The target is the rRNA maturation RNase YbeY from the Parcubacteria group.

Target sequence: MKVLVESLDARLDHLKPAVKKTAIKVAGFLKQKNVYLEVCLLPTRLMNKNVLSFPAPKGFPRPDIKGRWLGEIYLNPSYIKENGENLVFMLIHGFLHLLGYMHDKKSDRIKMQNKEKELLQFLRIKL

Starting nanobody, numbered sequentially like the target: QVQLVESGGGLVQPGRSLRLSCAASGYGFDINLWAWYRQAPGKQRELVASIFADDNIYYADSVKGRFTISRDNGKNTVYLQMNSLKPEDTAVYYCNVRARNYWGQGTQVTVSS

In silico complex, binder last:
Amino acid sequence: MKVLVESLDARLDHLKPAVKKTAIKVAGFLKQKNVYLEVCLLPTRLMNKNVLSFPAPKGFPRPDIKGRWLGEIYLNPSYIKENGENLVFMLIHGFLHLLGYMHDKKSDRIKMQNKEKELLQFLRIKL
Amino acid sequence: QVQLVESGGGLVQPGRSLRLSCAASGYGFDINLWAWYRQAPGKQRELVASIFADDNIYYADSVKGRFTISRDNGKNTVYLQMNSLKPEDTAVYYCNVRARNYWGQGTQVTVSS
Repeated sequence: MKVLVESLDARLDHLKPAVKKTAIKVAGFLKQKNVYLEVCLLPTRLMNKNVLSFPAPKGFPRPDIKGRWLGEIYLNPSYIKENGENLVFMLIHGFLHLLGYMHDKKSDRIKMQNKEKELLQFLRIKL
Repeated sequence: QVQLVESGGGLVQPGRSLRLSCAASGYGFDINLWAWYRQAPGKQRELVASIFADDNIYYADSVKGRFTISRDNGKNTVYLQMNSLKPEDTAVYYCNVRARNYWGQGTQVTVSS
């Protein structure tokens, strides 16, 4: 598992080690081997949302990447905090989207919520 | 290996329009976050506009209603249409792409009588 964590605001740099460590634990719990993930921490002015995730584009080889590129997760820690939300939960939510979890239908939403709950329990995070 | 080239700047009178372009080369894949920044002499670089791949758009208050960001993923290009230009818009304009902190060389926009 390789995770690149970037920050586009120096005030968010202090969050990078914890985000990286958490992403590695999440991948391990989900039995994801030989994967590459990119995470970007953004200020509200660049993204007025808590999280967005983008699966790796098909048909674009990345010879610089060893293993399977999952895609990108964009997190806004200030927005998350201001809205009473949890940064780790939003990372889990974005990660599950990259793995194809959905919440369009009720059955899909229940599956995703159950997996999120399992991961929060594994990480010992109370919401 | 990513190169960003801004173009479309120039010297114009107040009230006129310019269209900036930024092309990404060295990558052959989708860019999920485009941004335009500007820096006036002696000032900090400031965010002007951004667009995500799902068309979430942000504008700074100073440009809202006058500037429009758009993109063409087939050409790996982002645009900034700048209407009703004011002297306060005078700056070097930079494009930027996503988490890898890639920056262009900049293009000068000067709005002067």

All structures and binding effects here were computed, and none has been tested by experiment.

The first mutant changed the binder's Phe52 to Gly, in CDR2. The starting design had no reliable placement on the target, so the phenylalanine had no known partners. Consider what followed: predicted binding worsened. The mutant could not be placed either, which left no contacts to explain the loss.

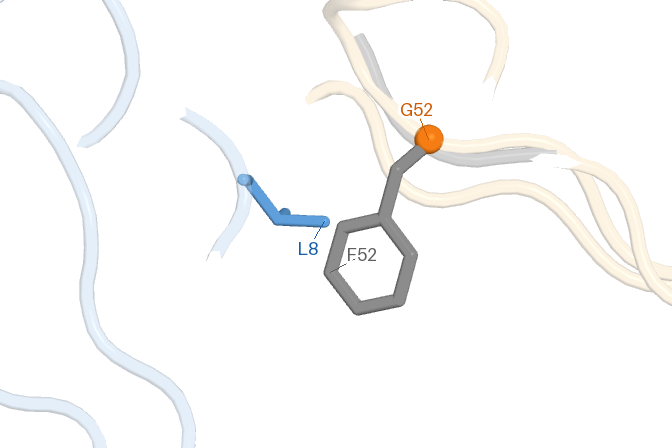
Phe52 to Gly near the target's Leu8, with the old binder overlaid on the new pose, the old side chain gray, the new residue orange and target residues blue. Throughout, dashed lines are the polar contacts of just the one model drawn; only those that persist from model to model count as bonds in the text.

Next came Ala99 to Thr in the binder's CDR3, again with no known contacts to lose. All told, this variant was predicted to bind about the same. Its position remained uncertain, and we kept the starting design.

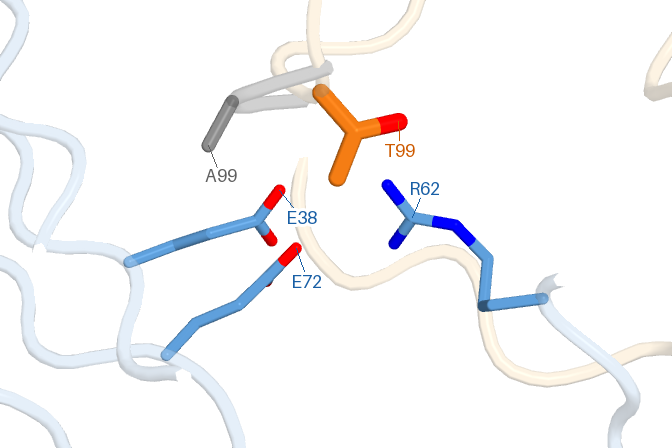
Ala99 to Thr near the target's Glu38, Arg62 and Glu72, with the old binder overlaid on the new pose.

Back in CDR2, the binder's Ala53, also without established partners, became Met. Modeling suggested that the binder retained roughly its previous affinity. The longer hydrophobic side chain did not settle it onto the target.

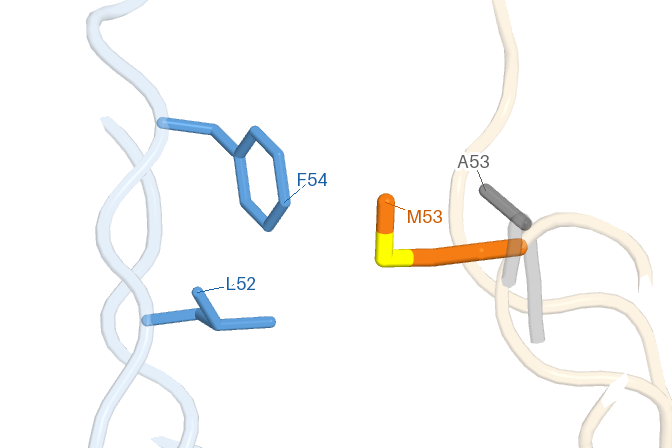
Ala53 to Met near the target's Leu52 and Phe54, with the old binder overlaid on the new pose.

Now consider Phe52 to Ser, still in the unplaced starting binder, a replacement that weakened predicted binding. Again there was no trustworthy interface to inspect. Since glycine and serine had both fared poorly, this position probably needed hydrophobic bulk.

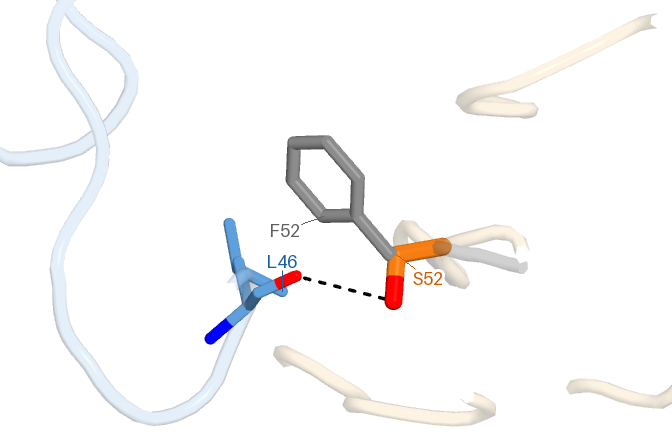
Phe52 to Ser near the target's Leu46, with the old binder overlaid on the new pose.

In CDR1, the binder's Leu33, whose contacts were likewise unknown, became Phe. All told, this mutant was predicted to bind more strongly, and it became the best design so far. We now had a credible complex, with Phe33 resting against the target's Leu8, in a loop, and Tyr74, on a strand. A broad, rigid ring likely fitted this hydrophobic patch better than leucine had.

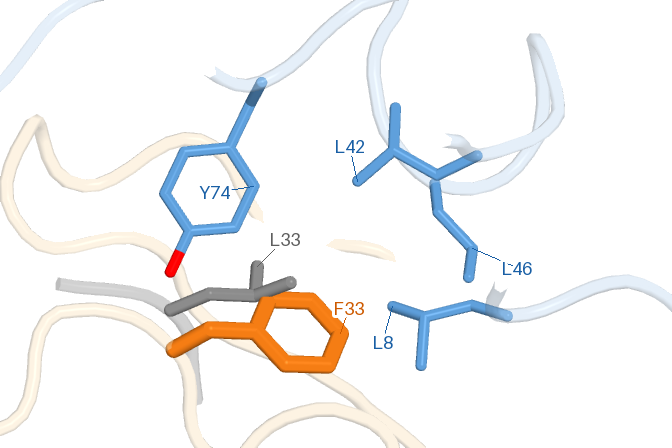
Leu33 to Phe beside the target's Leu8, Leu42, Leu46 and Tyr74.

With Phe33 in place, the next replacement was Phe29 to Tyr in CDR1, where the phenylalanine only grazed the target's Pro57. Modeling suggested that affinity was essentially retained. The tyrosine lay against the target's Phe60, but the contact brought no evident benefit, and Phe29 stayed.

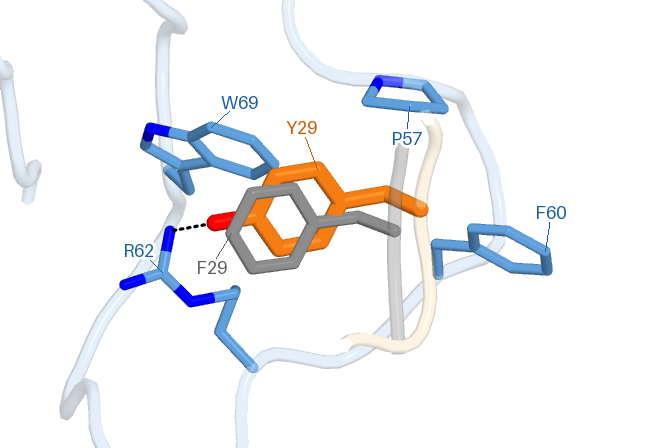
Phe29 to Tyr beside the target's Pro57, Phe60, Arg62 and Trp69.

The binder's Asp54, in CDR2, formed a salt bridge with Lys49 in a target loop. Consider Asp54 to Tyr, which worsened predicted binding relative to the best design so far. The complex lost its well-defined arrangement. Tyrosine has no negative charge to offer a lysine, so losing that pairing was a plausible cause.

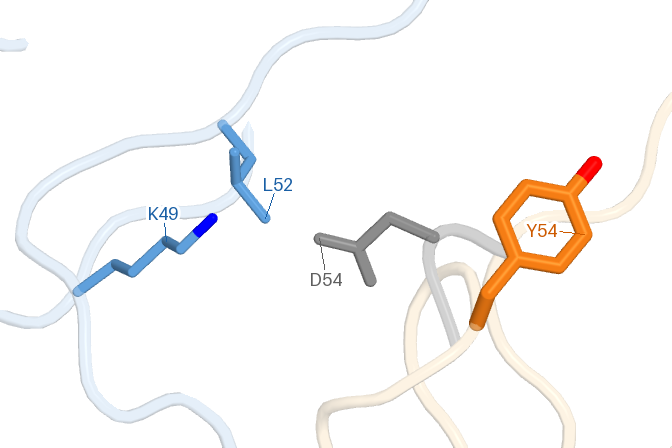
Asp54 to Tyr beside the target's Lys49 and Leu52.

Then came Phe52 to Leu. By now we could see the binder's phenylalanine nestled among the target's Leu42, Met47, Leu52, Phe54 and Tyr74. All told, the leucine variant was expected to bind more strongly, and it was carried forward with Phe33.

The leucine kept these partners apart from Leu42. Nearby, the binder's Asp55 took over the salt bridge to the target's Lys49 from Asp54, and its Asn56 settled against the target's Met47. Perhaps leucine supplied the hydrophobic surface that glycine and serine lacked while letting CDR2 sit more comfortably than the ring did.

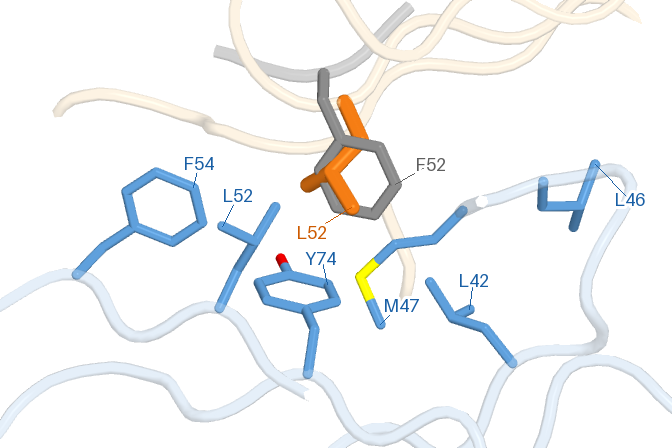
Phe52 to Leu among the target's Leu42, Leu46, Met47, Leu52, Phe54 and Tyr74.

The next mutant changed Tyr27 to Met in CDR1, where the tyrosine leaned on the target's Pro63. Modeling suggested that the binder lost a great deal of affinity, and it could no longer be placed reliably. Aromatic rings stack well on proline, but that small contact hardly explained so large a loss. The tyrosine may also have supported the shape of CDR1.

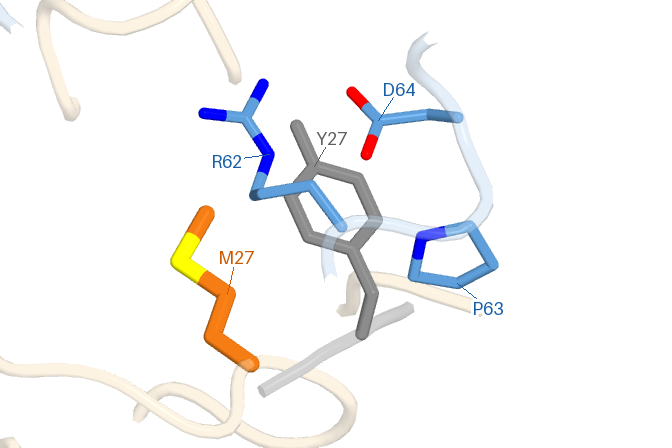
Tyr27 to Met beside the target's Arg62, Pro63 and Asp64.

In CDR3, the binder's Arg98 formed salt bridges with the target's Glu38 and Glu72, lay against Cys40, Glu72 and Tyr74, and hydrogen-bonded to that tyrosine. Consider Arg98 to Gly, which left predicted binding about where it was. Glycine merely brushed the target's Tyr74, while the binder's Tyr27 and Phe29 lost touch with the target's Pro63 and Arg62, respectively. The contacts did not explain this tolerance, a reminder that a well-connected residue need not contribute much. Arg98 was kept.

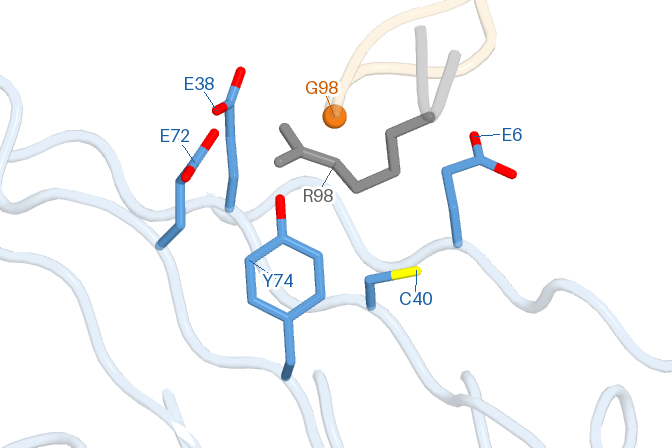
Arg98 to Gly beside the target's Glu6, Glu38, Cys40, Glu72 and Tyr74.

The binder's Asp30, in CDR1, rested on the target's Pro57 and was replaced with Ile. All told, this variant was predicted to bind no differently and was not adopted. Isoleucine found no lasting partner, and the binder's Arg98 no longer lay against the target's Tyr74. Apparently neither lost contact mattered much.

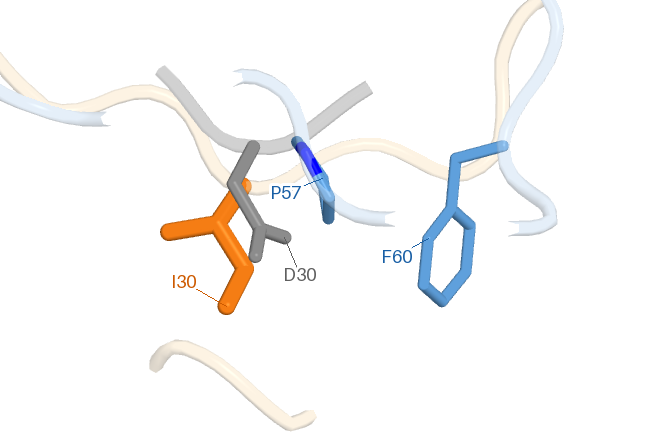
Asp30 to Ile beside the target's Pro57 and Phe60.

We then come to Tyr58 to Arg in CDR2, where the tyrosine covered Arg45 and Leu46 on a target helix. Modeling suggested that the binder lost affinity. The arginine kept only the Leu46 contact. Although the binder's Phe33 now reached that leucine too, its Asp55 lost the salt bridge to the target's Lys49. A positive charge was probably a poor substitute for a ring so near the target's Arg45 and Lys49.

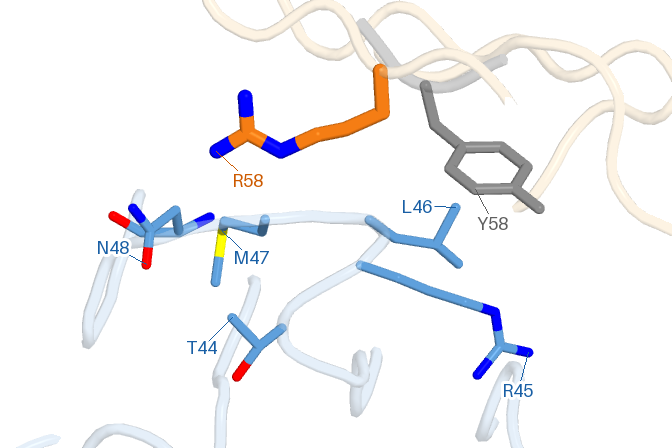
Tyr58 to Arg beside the target's Thr44, Arg45, Leu46, Met47 and Asn48.

Phe29 to Tyr came up again, now in the binder carrying Leu52, where Phe29 lay against the target's Arg62. Consider the result: predicted binding was once more largely unchanged. The tyrosine spread across the target's Pro57, Phe60, Arg62 and Trp69, but the binder's Tyr27 and Asp30 lost their contacts with the target's Pro63 and Pro57. Gains and losses may have canceled, and either ring seemed acceptable here. Phe29 remained.

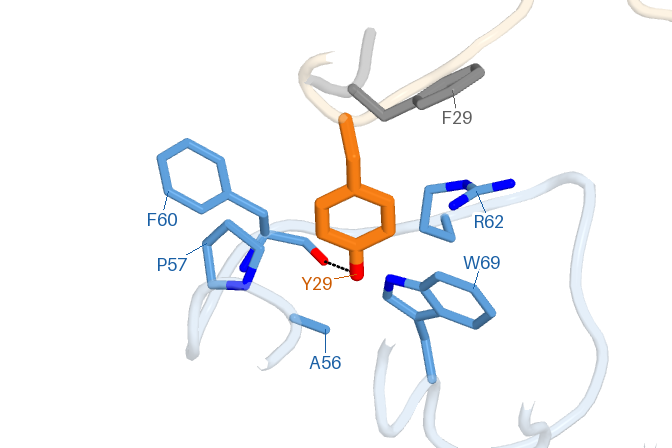
Phe29 to Tyr beside the target's Ala56, Pro57, Phe60, Arg62 and Trp69.

The binder's Asn32, in CDR1, touched the target's Phe54 and hydrogen-bonded to its Glu72. The replacement was Asn32 to Asp. All told, this variant was predicted to bind far more weakly, and no dependable complex emerged. The two side chains have nearly the same shape, but aspartate lacks the amide hydrogen-bond donor and carries a negative charge. It likely turned attraction to the glutamate into repulsion.

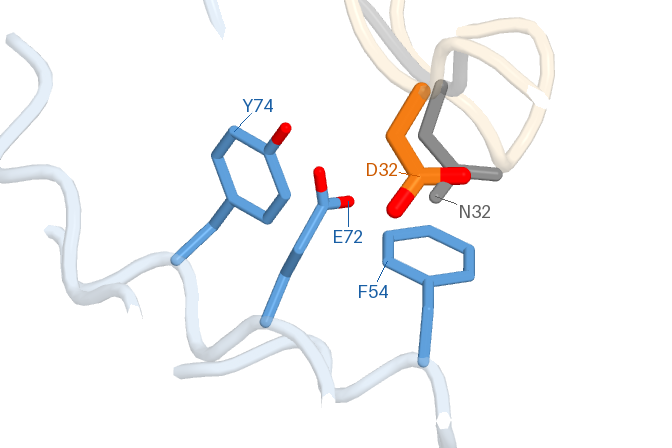
Asn32 to Asp beside the target's Phe54, Glu72 and Tyr74, with the mutant overlaid on the earlier pose.

Next door, the binder's Phe33, which sat on the target's Leu8 and Tyr74, became Met. Modeling suggested that affinity fell sharply, and the binder's position became uncertain. Methionine is hydrophobic, as the original leucine was, so hydrophobicity alone seemed insufficient. The flat ring probably mattered.

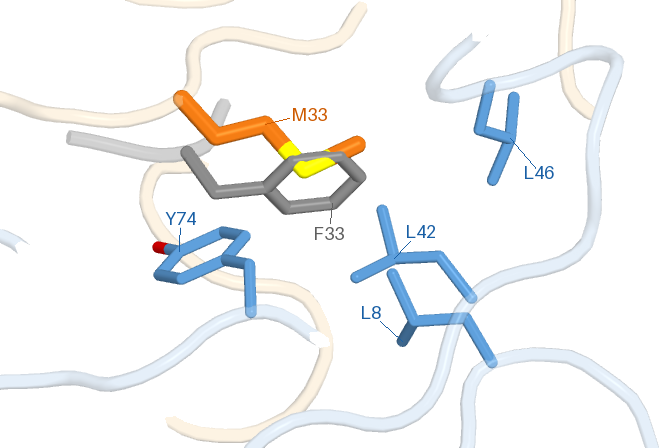
Phe33 to Met beside the target's Leu8, Leu42, Leu46 and Tyr74.

In CDR3, the binder's Asn101 had no consistent contact with the target. Consider Asn101 to Arg, which improved predicted binding and joined Phe33 and Leu52 in the best design so far.

The arginine reached the target's strands, lying against Leu4, hydrogen-bonding to Tyr36 and forming a salt bridge with Glu38. Its length and charge likely brought enough benefit to outweigh the nearby positive charge of the target's Arg62. The rest of CDR3 adjusted too: Ala99 met the target's Cys40, and Arg98 traded packing against the target's Tyr74 for Trp69.

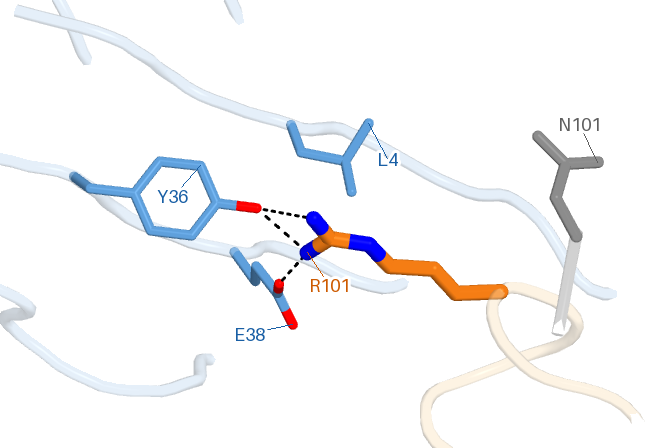
Asn101 to Arg beside the target's Leu4, Tyr36 and Glu38, with the old binder overlaid on the new pose.

In this updated binder, Phe33 still rested on the target's Leu8 and Tyr74, and the next replacement was Phe33 to Lys. All told, the mutant was expected to bind much more weakly, and it had no reliable placement. Lysine presumably forfeited the ring's fit while bringing a charge to a hydrophobic patch.

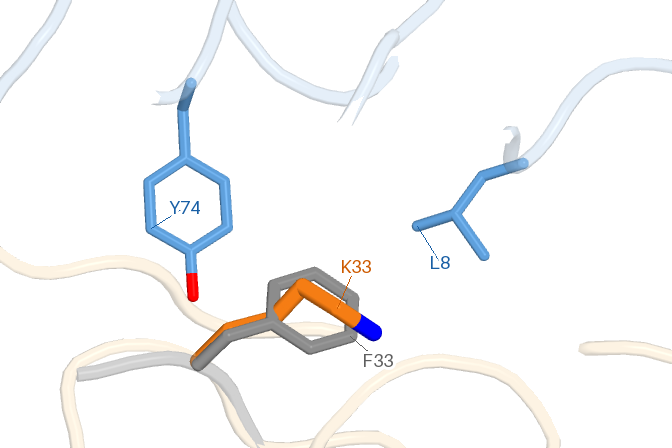
Phe33 to Lys beside the target's Leu8 and Tyr74, with the mutant overlaid on the earlier pose.

Phe33 to Asp put the opposite charge at the same site, facing the target's Leu8 and Tyr74. Modeling suggested another large loss of affinity, again without a well-defined complex. With leucine, methionine, lysine and aspartate all falling short, the simplest inference was that this patch favored an aromatic ring.

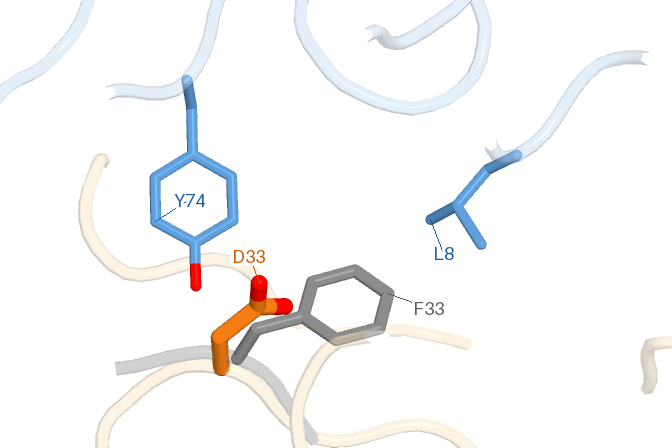
Phe33 to Asp beside the target's Leu8 and Tyr74, with the mutant overlaid on the earlier pose.

The binder's Arg101 engaged the target's Leu4, Tyr36 and Glu38, with Arg62 close by. Consider Arg101 to Pro, which weakened predicted binding. Proline only skimmed the target's Glu6, and the binder's Phe29, Arg98 and Ala99 lost their respective contacts with the target's Phe60, Trp69 and Leu8. Like asparagine, proline lacked arginine's reach and charge, and its constrained backbone may also have shifted CDR3.

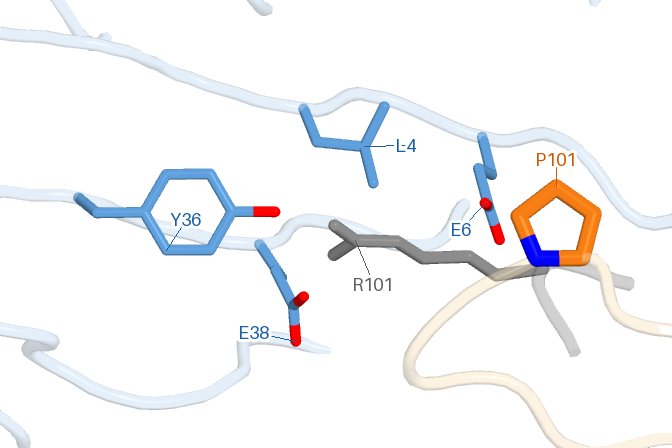
Arg101 to Pro beside the target's Leu4, Glu6, Tyr36 and Glu38.

The best design overall therefore carried Leu33 to Phe, Phe52 to Leu and Asn101 to Arg. It was predicted to bind far better than the starting nanobody, though its modeled interface was only moderately certain.

Final sequence: QVQLVESGGGLVQPGRSLRLSCAASGYGFDINFWAWYRQAPGKQRELVASILADDNIYYADSVKGRFTISRDNGKNTVYLQMNSLKPEDTAVYYCNVRARRYWGQGTQVTVSS

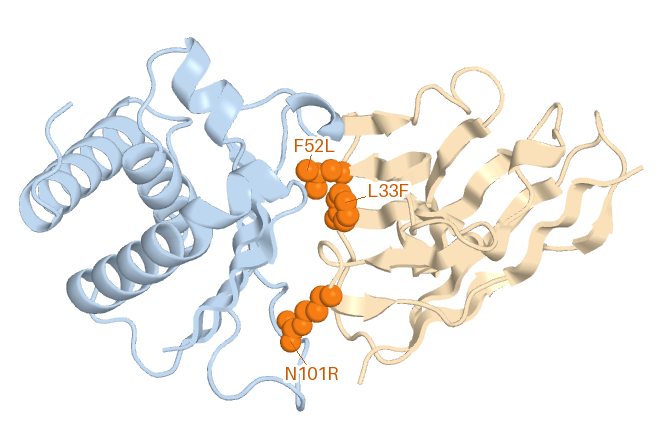
The final complex, with the target pale blue, the binder pale orange and the side chains that differ from the start shown as orange spheres.

So what did this target want from a binder? The predictions favored a hydrophobic center, with phenylalanine at binder position 33 against the target's Leu8 and Tyr74, and leucine at binder position 52 against the target's Met47, Leu52, Phe54 and Tyr74. Around it, they favored a neutral hydrogen-bond donor, Asn32, facing the target's Glu72, an aromatic Tyr58 over the target's Arg45 and Leu46, and a long, positive Arg101 reaching the target's Tyr36 and Glu38. They also favored keeping the binder's Tyr27 and Asp54, although neither held a steady contact in the final model.

Binder positions 29, 30 and 98 tolerated the replacements tried, even where many contacts changed. What the predictions discouraged was losing the ring at binder position 27 or 33, shrinking 52 to glycine or serine, putting tyrosine at 54 or proline at 101, and placing a like charge opposite the target's Glu72 or Arg45.